The target is a portion of the histone-lysine N-methyltransferase SETMAR. The starting binder, an antibody Fv, sits on a site where helices meet a loop, with charged side chains surrounding a few hydrophobic ones.

Target sequence: MSESNIEIRYILKFYYKKGKNATQAAKKICDVYGPNAVSVRVAQNWFKRFQSGNFDVKDEPRSGRPVTDKVVVDAILEKIEQDRRISSYDIAEELGIDHKTVLTHLKKSWIYKKAW

Starting antibody: VH: EVQLEESGGGLVTPGGSLRLSCAASGYTSSSRSRSWVRQTPEKRLEWVAFISSRGRTTSYPDTVKGRFTISRDDAKNTLYLQMSSLQSEDTAMYYCTRMAQLTDNYWGRGTTLTVSS VL: QAVVTQESALTTSPGETVTLTCRSSTGALAKSEYANWVQEKPDHLFTGLIGAYNYRLAGVPVRFSGSLIGGKAALTITGAQTEDEAIYFCALIRRHHTVFGGGTKLTVL

Backbone model:
């Protein structure tokens, strides 16, 4: 799986937790990342996993993928789920990561702001 | 690599005052929140002061509130703890720390404060 | 406020698996409680081990792992070594303060 595919999976998890359905999530991602970024069928498969309580979006173990990026993204998303009004500064301070890193991930996910 | 070094500990009589300093090195990015933590002779760890990354927020437990003041000078990469009205129960090893929920968990080697008659 | 409770002491042997636990008086620990683990060795050497209940910090041996089990935070050492003899503190890291457990003295014989 590529880096972009894993990023899309984290965004699907975000939309599921915000109460969107799979079709809405797929549309919003494609509006930002291009019409072929994710299919409704792929989004539906991930939403079925989430509904069953399985929120593991990671691929099978593979060499060469940095664990740190995935851990940071998941921690940022968890903070937003806990408090949807939390600032990027608070996320950075509480987690102990650079504010620029938080902003980078939020900019890639700017569709959250437009959806709401 | 983040390295933290405390200084300024010593022997003080009850009612006295003392300022602890903590030099930090290995910082290459934005300012972070900081805390002072003490370990009593009974080996219990107690948080005693917090300061936010930009210094706008400070916090203290009731046991030291009004007697201890945390401050920072980011230009010097230095954290301070001003202590006054010291009592025997303030006797401890004092650590400066950089702790956060996910990644930061850095401790200095500590400086000893003894409050005794 | 919350009282964080740990075993006072545990004894294990080299090569054995041992689990240290951490619980809060206010209820079951969730991911959002941000339980951390810190090791103290002589002389006053404190080393962070685990962030956010299960994140192994950089440089920490892979034999250390963190988890949530039955409403408690757990630190598991798989294949304990003699140098793991230390005091282990659980810490709940809040926005503006930290709550520490009493520490577990681990003896490796």
């Amino acid at each position: 799986m590529s880096e972009s595919n894993i990023e899309i999976r984290y965004i699907l998890k975000f939309y599921y937790k915000k109460g969107k359905n799979a079709t809405q999530a797929a549309k919003k991602i494609c509006d930002v990342y291009g019409p072929n970024a994710v299919s409704v069928r792929v989004a539906q498969n991930w939403f079925k996993r989430f509904q069953s309580g399985n929120f593991d979006v990671k691929d099978e173990p593979r060499s060469g993928r940095p664990v740190t990026d995935k851990v940071v993204v998941d921690a940022i998303l968890e903070k937003i789920e806990q408090d949807r009004r939390i600032s990027s500064y608070d996320i950075a301070e509480e987690l102990g990561i650079d504010h620029k890193t938080v902003l980078t991930h939020l900019k890639k996910s700017w569709i959250y702001k437009k959806a709401w | 690599e983040v390295q933290l070094e405390e200084s300024g500990g010593g022997l003080v009589t009850p009612g006295g005052s003392l300022r602890l300093s903590c030099a930090a090195s290995g910082y290459t990015s934005s300012s972070r929140s900081r805390s002072w933590v003490r370990q009593t002779p009974e080996k219990r760890l107690e948080w005693v002061a917090f300061i936010s990354s930009r210094g706008r927020t400070t916090s203290y437990p009731d046991t030291v509130k009004g007697r201890f003041t945390i401050s920072r000078d980011d230009a010097k990469n230095t954290l301070y703890l001003q202590m006054s009205s010291l009592q025997s129960e303030d006797t401890a090893m004092y650590y400066c720390t950089r702790m956060a929920q996910l990644t930061d968990n850095y401790w200095g080697r500590g400086t000893t404060l003894t409050v005794s008659s | 406020q919350a009282v964080v409770t740990q075993e006072s002491a545990l004894t294990t042997s080299p090569g054995e698996t041992v689990t240290l636990t951490c619980r809060s008086s206010t209820g079951a620990l969730a991911k959002s409680e941000y339980a951390n683990w810190v090791q103290e060795k002589p002389d006053h050497l404190f080393t962070g081990l685990i962030g956010a209940y299960n994140y192994r910090l950089a440089g920490v041996p892979v034999r250390f792992s963190g988890s949530l089990i039955g409403g408690k935070a757990a630190l598991t050492i798989t294949g304990a070594q003699t140098e793991d003899e230390a005091i282990y503190f659980c810490a709940l890291i809040r926005r503006h303060h930290t709550v520490f457990g009493g520490g577990t003295k681990l003896t490796v014989l």

Numbering is sequential along each chain. Antibody residues are marked heavy or light, and unmarked residues belong to the target. At the start, heavy CDR-H3 runs along the backbone from Glu94 to Gly96, while the light chain reaches Val71, Lys79, Gln82 and Glu94. All structures and binding outcomes here come from computation, and none has been measured.

Problem: The first variant is light L29I/Y34F, in CDR-L1. Light Leu29 has no stable target contact, while light Tyr34 lies against Lys79 and hydrogen-bonds to it and Gln82. Is predicted binding better, worse or tied?

Solution: Better, and the variant becomes the incumbent, the design to beat. Light Phe34 trades the hydrogen bonds for packing against Glu78, Lys79 and Leu95. Heavy Gln101 gains contact with Leu95, and light Ser32 with Gln82. Losing the hydroxyl may let the ring settle more snugly, although light Ile29 could contribute without touching the target.

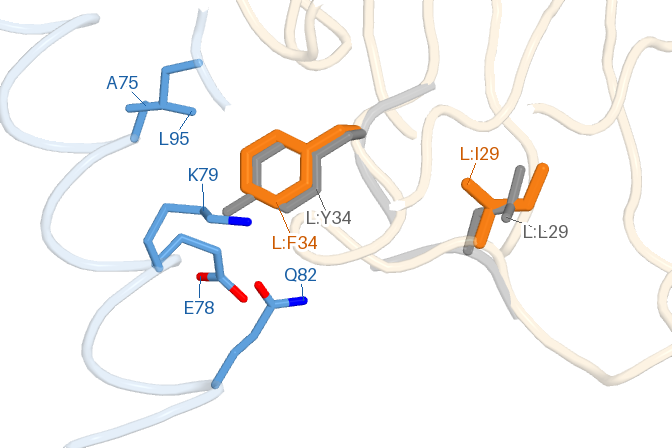
Light L29I/Y34F, with old side chains in gray, new ones in orange, and target Ala75, Glu78, Lys79, Gln82 and Leu95 in blue. The close-ups each come from a single predicted structure, whose polar contacts are dashed; some don't hold up in repeat predictions, and the text doesn't count them.

Problem: Light F34I/Y55F replaces that ring on Glu78, Lys79 and Leu95, along with light Tyr55 of CDR-L2, which rests on Thr68 and Val71. For modelled binding, is this an upgrade or a downgrade?

Solution: A large downgrade, so the incumbent stays. The antibody shifts, light Ile34 has no lasting contact, and light Phe55 moves to Pro66 and Val67. CDR-H3 also loses packing on Gly96 and Ile97. Either the missing ring or the missing hydroxyl could be responsible.

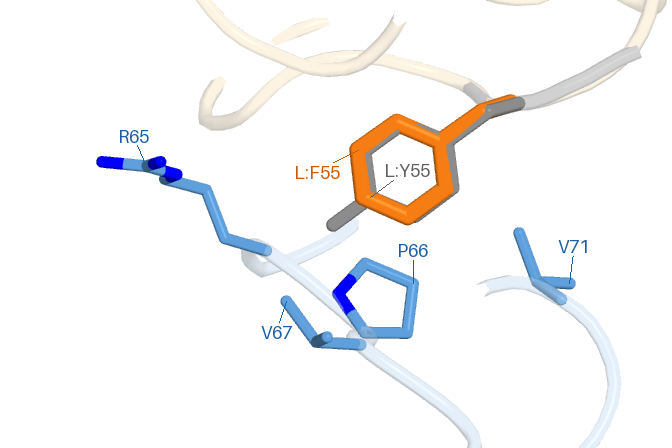
Light Y55F beside target Arg65, Pro66, Val67 and Val71.

Problem: Heavy Ser31, in CDR-H1, has no regular partner. Heavy Gln101, in CDR-H3, hydrogen-bonds to Lys79, pairs backbones with Glu94, and lies against Glu94 and Leu95. Does heavy S31L/Q101I make a stronger or weaker predicted binder?

Solution: Much weaker, and it is dropped. No reliable pose emerges, so new contacts cannot be read. Isoleucine cannot reproduce the amide's bond to Lys79, which is one plausible cost, but the two substitutions are not separated here.

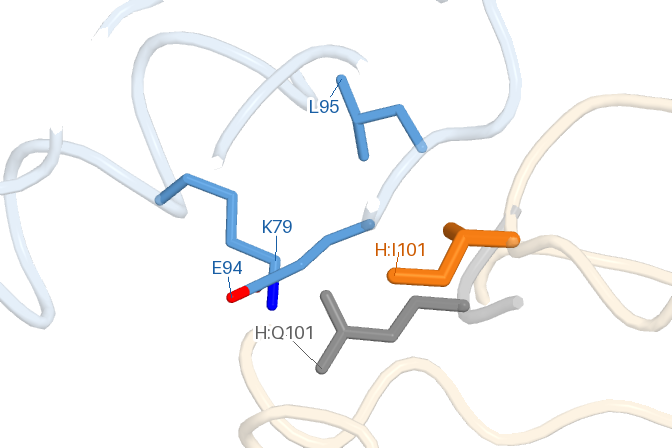
Heavy Q101I with target Lys79, Glu94 and Leu95.

Problem: Heavy Ala100, in CDR-H3, touches Leu95, whereas light Arg56, in CDR-L2, has no consistent contact. Is the heavy A100Y/light R56H variant expected to hold the target more tightly?

Solution: Seemingly not; its predicted grip loosens sharply, and the incumbent remains. The complex has no dependable arrangement. Tyrosine may be too bulky for the space beside Leu95, though the histidine cannot be cleared of blame.

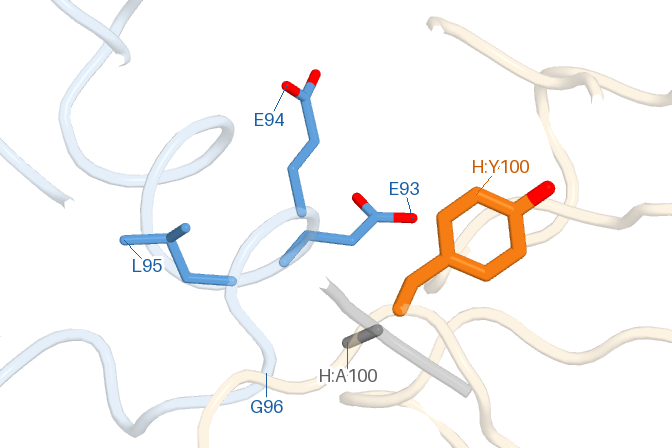
Heavy A100Y laid onto the earlier pose, near target Glu93, Glu94, Leu95 and Gly96.

Problem: Heavy Thr103, in CDR-H3, hydrogen-bonds to the backbones of Leu95 and Gly96 and leans on Ile97. Light Ala58, in CDR-L2, has no stable contact. Does heavy T103L/light A58D reduce computed binding?

Solution: No, predicted binding holds about level, and the incumbent is kept. Heavy Leu103 retains the Leu95 bond and Ile97 packing but lacks the Gly96 bond, and light Asp58 finds no partner. The Gly96 bond therefore looks dispensable in this pose.

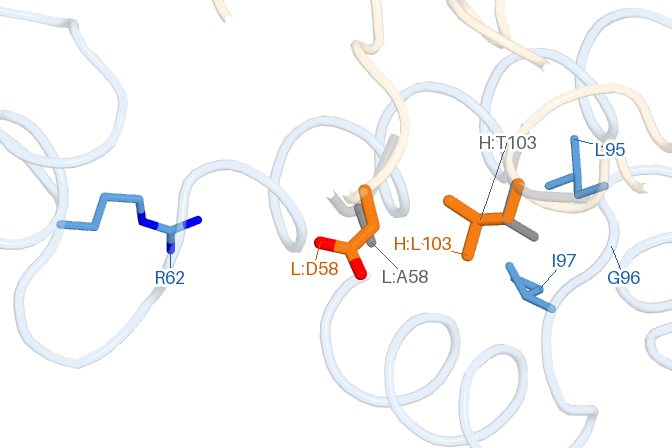
Heavy T103L/light A58D with target Arg62, Leu95, Gly96 and Ile97.

Problem: Heavy T103K/light S32T changes the same threonine, along with light Ser32 of CDR-L1, which touches Glu78 and Gln82 and bonds to Gln82 through its backbone. Is the predicted effect on affinity positive, negative or null?

Solution: Negative, so neither substitution is kept. Heavy Lys103 holds the same contacts as the leucine, but light Thr32 only grazes its partners. The pose moves, costing heavy Arg32 its bond to Gly96 and light Arg95 its packing on Glu94. The added methyl may crowd CDR-L1, or the lysine's charge may sit poorly beside Ile97.

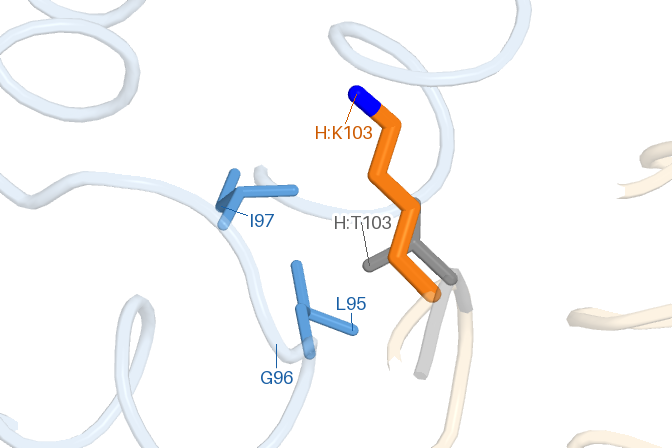
Heavy T103K beside target Leu95, Gly96 and Ile97.

Problem: Heavy Ser52, in CDR-H2, just brushes Glu93. Heavy Leu102, in CDR-H3, rests on Val72 and Leu95 and pairs backbones with Leu95. Which tag fits the predicted binding of heavy S52K/L102I: better, worse or tie?

Solution: Better, and both substitutions carry forward. Heavy Lys52 forms a salt bridge with Asp90, while heavy Ile102 keeps the Leu95 contacts but leaves Val72. In the adjusted pose, heavy Ser33 hydrogen-bonds to Glu93 and light Phe34 exchanges Glu78 for Ala75. A long, positive side chain plausibly suits this acidic helix, though the isoleucine may share the credit.

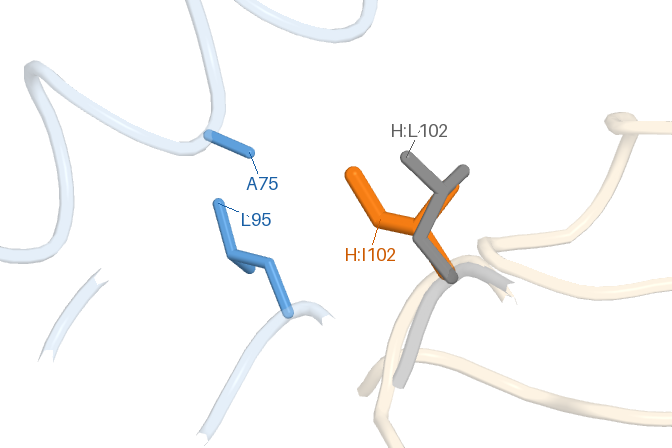
Heavy L102I with target Ala75 and Leu95.

Problem: Heavy Asp104, in CDR-H3, now skims Gly96, and light Phe34 lies on Ala75 and Leu95. Is heavy D104E/light F34V an upgrade or a downgrade in predicted binding?

Solution: An upgrade, and it becomes the incumbent. Neither new residue keeps a target contact. The antibody repositions so that heavy Lys52 also bridges to Glu94, heavy Thr103 packs against Gly96, and light Glu16, in the framework, pairs with Arg41. Heavy Thr103 gives up its backbone bond to Leu95. The benefit seems indirect, as contacts at the substituted positions do not explain it.

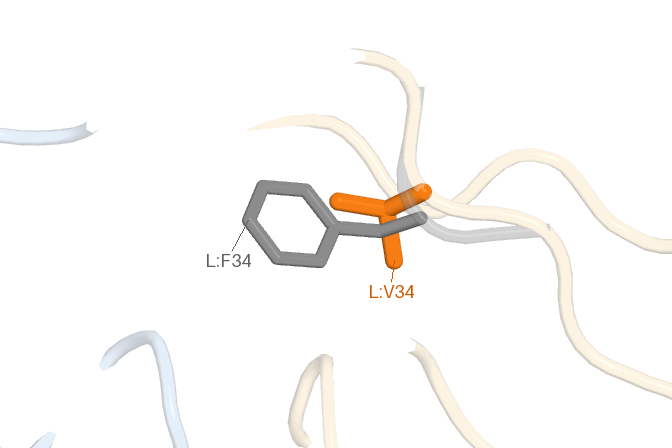
Light F34V, with no target residue near enough to draw.

Problem: Light His96 and light His97, in CDR-L3, make no persistent contact with the target. Would light H96Y/H97Y give a stronger or weaker modelled binder?

Solution: Neither; the prediction is comparable to before, and the incumbent stands. The tyrosines do not engage the target either, which probably explains the tolerance. A hydrogen bond from light Thr78 to Arg49 disappears at no evident cost.

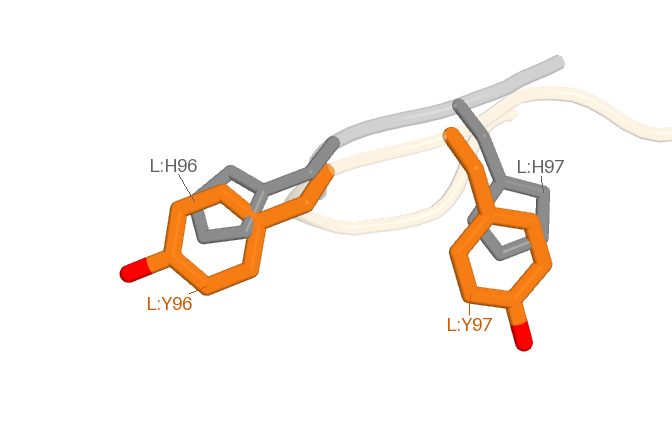
Light H96Y/H97Y, with no target residue within drawing range.

Problem: Heavy Q101I/light V34F removes the glutamine that engages Lys79, Glu94 and Leu95, and restores a ring where light Val34 has no steady partner. Is this variant predicted to hold on more tightly?

Solution: Seemingly not; its computed grip loosens, and it is set aside. Heavy Ile101 touches all three residues and keeps the Glu94 backbone bond, but not the hydrogen bond to Lys79. Light Phe34 meets Ala75, Glu78 and Lys79 as the pose shifts. The added packing apparently fails to make up for the altered polar contacts.

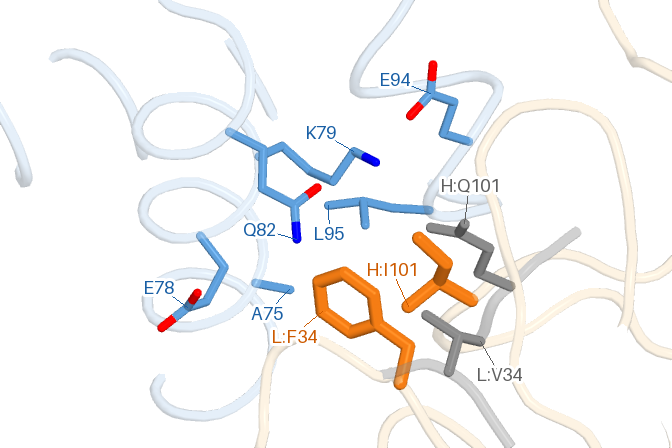
Heavy Q101I/light V34F among target Ala75, Glu78, Lys79, Gln82, Glu94 and Leu95.

Problem: Heavy Ser31 now grazes Glu93, while heavy Ser53, in CDR-H2, hydrogen-bonds to it through both backbone and side chain. Does heavy S31L/S53G reduce predicted binding?

Solution: No, it roughly holds, and the incumbent is unchanged. Heavy Leu31 stays at the margin, and heavy Gly53 keeps the backbone bond. Heavy Lys52 loses its bridge to Glu94, but heavy Arg54 reaches Tyr89 and heavy Arg98 bonds to the Glu93 backbone, which may compensate.

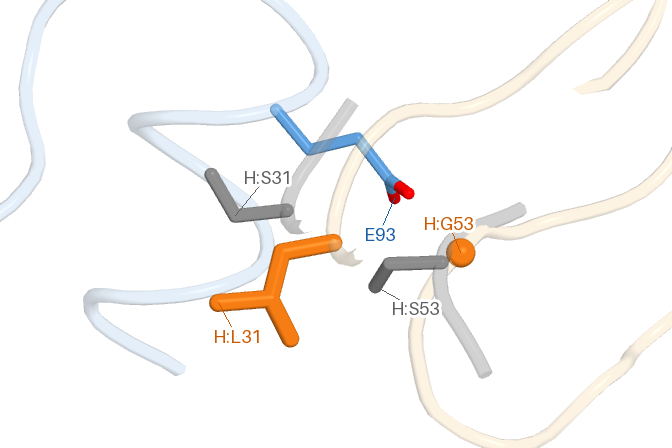
Heavy S31L/S53G beside target Glu93.

Problem: In CDR-L2, light Tyr53 covers Val71, Asp74 and Ala75. Light Arg56 now forms salt bridges with target Asp56 and Glu60, while lying near the like charges of Arg49 and Arg65. Is the expected effect of light Y53S/R56S on affinity positive, negative or null?

Solution: Negative, and the incumbent stays. Light Ser53 loses touch with the helix, light Ser56 only brushes Arg65, and the shifted pose breaks the bridge from light Glu16 to Arg41. Serine is probably too short to replace the packing and charge pairing, although the cost cannot be divided between the two positions.

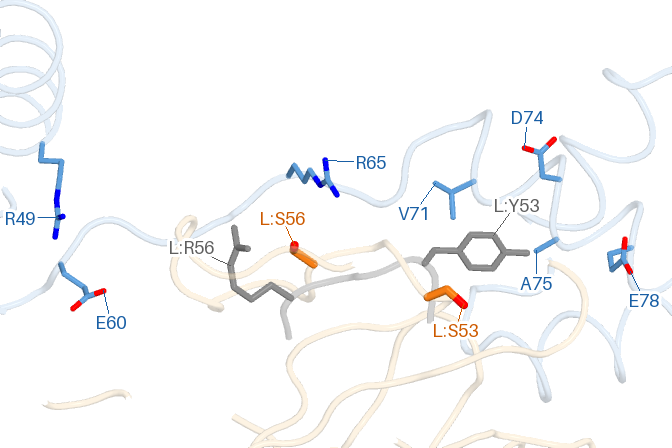
Light Y53S/R56S with target Arg49, Glu60, Arg65, Val71, Asp74 and Ala75.

Problem: Heavy Thr103 sits against Gly96 and bonds to its backbone, and light Leu57, in CDR-L2, scarcely reaches Glu60. Is modelled binding for heavy T103S/light L57F better, worse or tied?

Solution: Worse, so it is discarded. Heavy Ser103 keeps the Gly96 bond and regains the backbone bond to Leu95, while light Phe57 has no stable contact. The pose moves, and both heavy-chain positions 32 and 103 lose their packing on Gly96. These mixed changes give no clear cause.

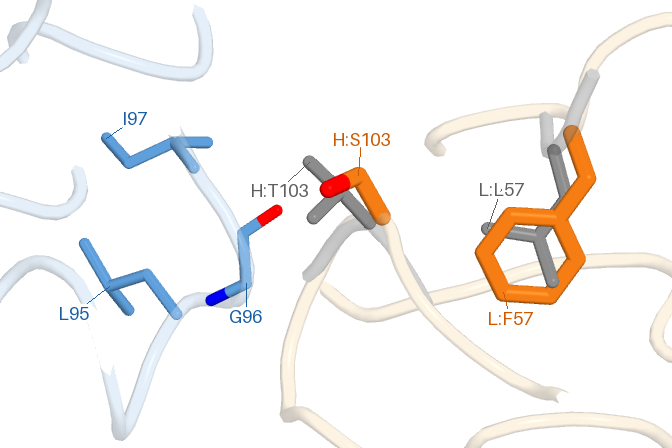
Heavy T103S/light L57F, with target Leu95, Gly96 and Ile97.

Problem: Heavy Q101I/light H97Y replaces the glutamine that contacts Lys79, Glu94 and Leu95, plus a histidine with no regular target contact. Is it a predicted upgrade or downgrade?

Solution: A downgrade, leaving the incumbent in place. Heavy Ile101 preserves the Glu94 and Leu95 contacts but loses Lys79, and light Tyr97 remains unengaged. Light H97Y appears in an earlier tie, whereas every variant with heavy Q101I falls behind, so losing the glutamine's hydrogen bond is the likelier cause.

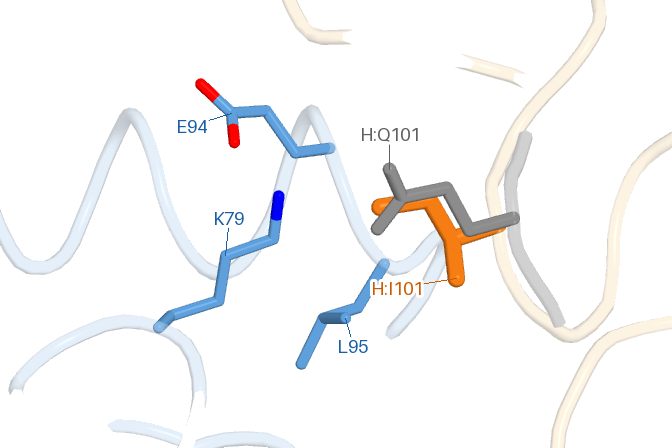
Heavy Q101I next to target Lys79, Glu94 and Leu95.

The best design overall carries heavy S52K/L102I/D104E and light L29I/Y34V. It is predicted to bind far better than the start, with a confidently modelled interface.

Final antibody: VH: EVQLEESGGGLVTPGGSLRLSCAASGYTSSSRSRSWVRQTPEKRLEWVAFIKSRGRTTSYPDTVKGRFTISRDDAKNTLYLQMSSLQSEDTAMYYCTRMAQITENYWGRGTTLTVSS VL: QAVVTQESALTTSPGETVTLTCRSSTGAIAKSEVANWVQEKPDHLFTGLIGAYNYRLAGVPVRFSGSLIGGKAALTITGAQTEDEAIYFCALIRRHHTVFGGGTKLTVL

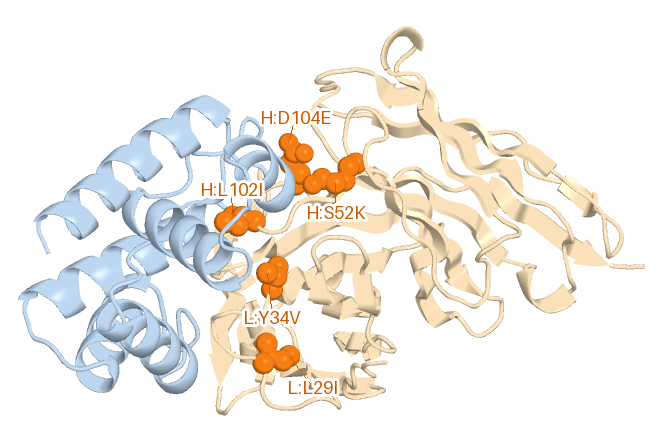
The whole final complex, with the target in pale blue, the antibody in pale orange, and side chains that differ from the start as orange spheres.

The predictions favor a binder that lays CDR-H3 along target Glu94 to Gly96. That loop does best with a glutamine at heavy 101 to reach Lys79, an aliphatic side chain at heavy 102 against Leu95, and probably a small residue at heavy 100. Threonine serves at heavy 103, where leucine is tolerated in an earlier pose. The acidic patch of Asp83, Asp90, Glu93 and Glu94 suits positive partners, here heavy Lys52, heavy Arg56 and light Arg95, supported by hydrogen bonds from heavy Ser33 and the backbone at heavy 53.

On the light chain, the predictions favor keeping aromatic light Tyr53 on the helix together with positive light Arg56 near target Asp56 and Glu60. Framework residues, including light Glu16 and light Val62, extend the interface, and light 34 needs no ring in the final pose. The clearest thing to avoid is isoleucine at heavy 101. Bulk at heavy 100, lysine or serine at heavy 103, light F34I/Y55F and light Y53S/R56S are also disfavored, though each of these warnings rests on a pair of substitutions made together.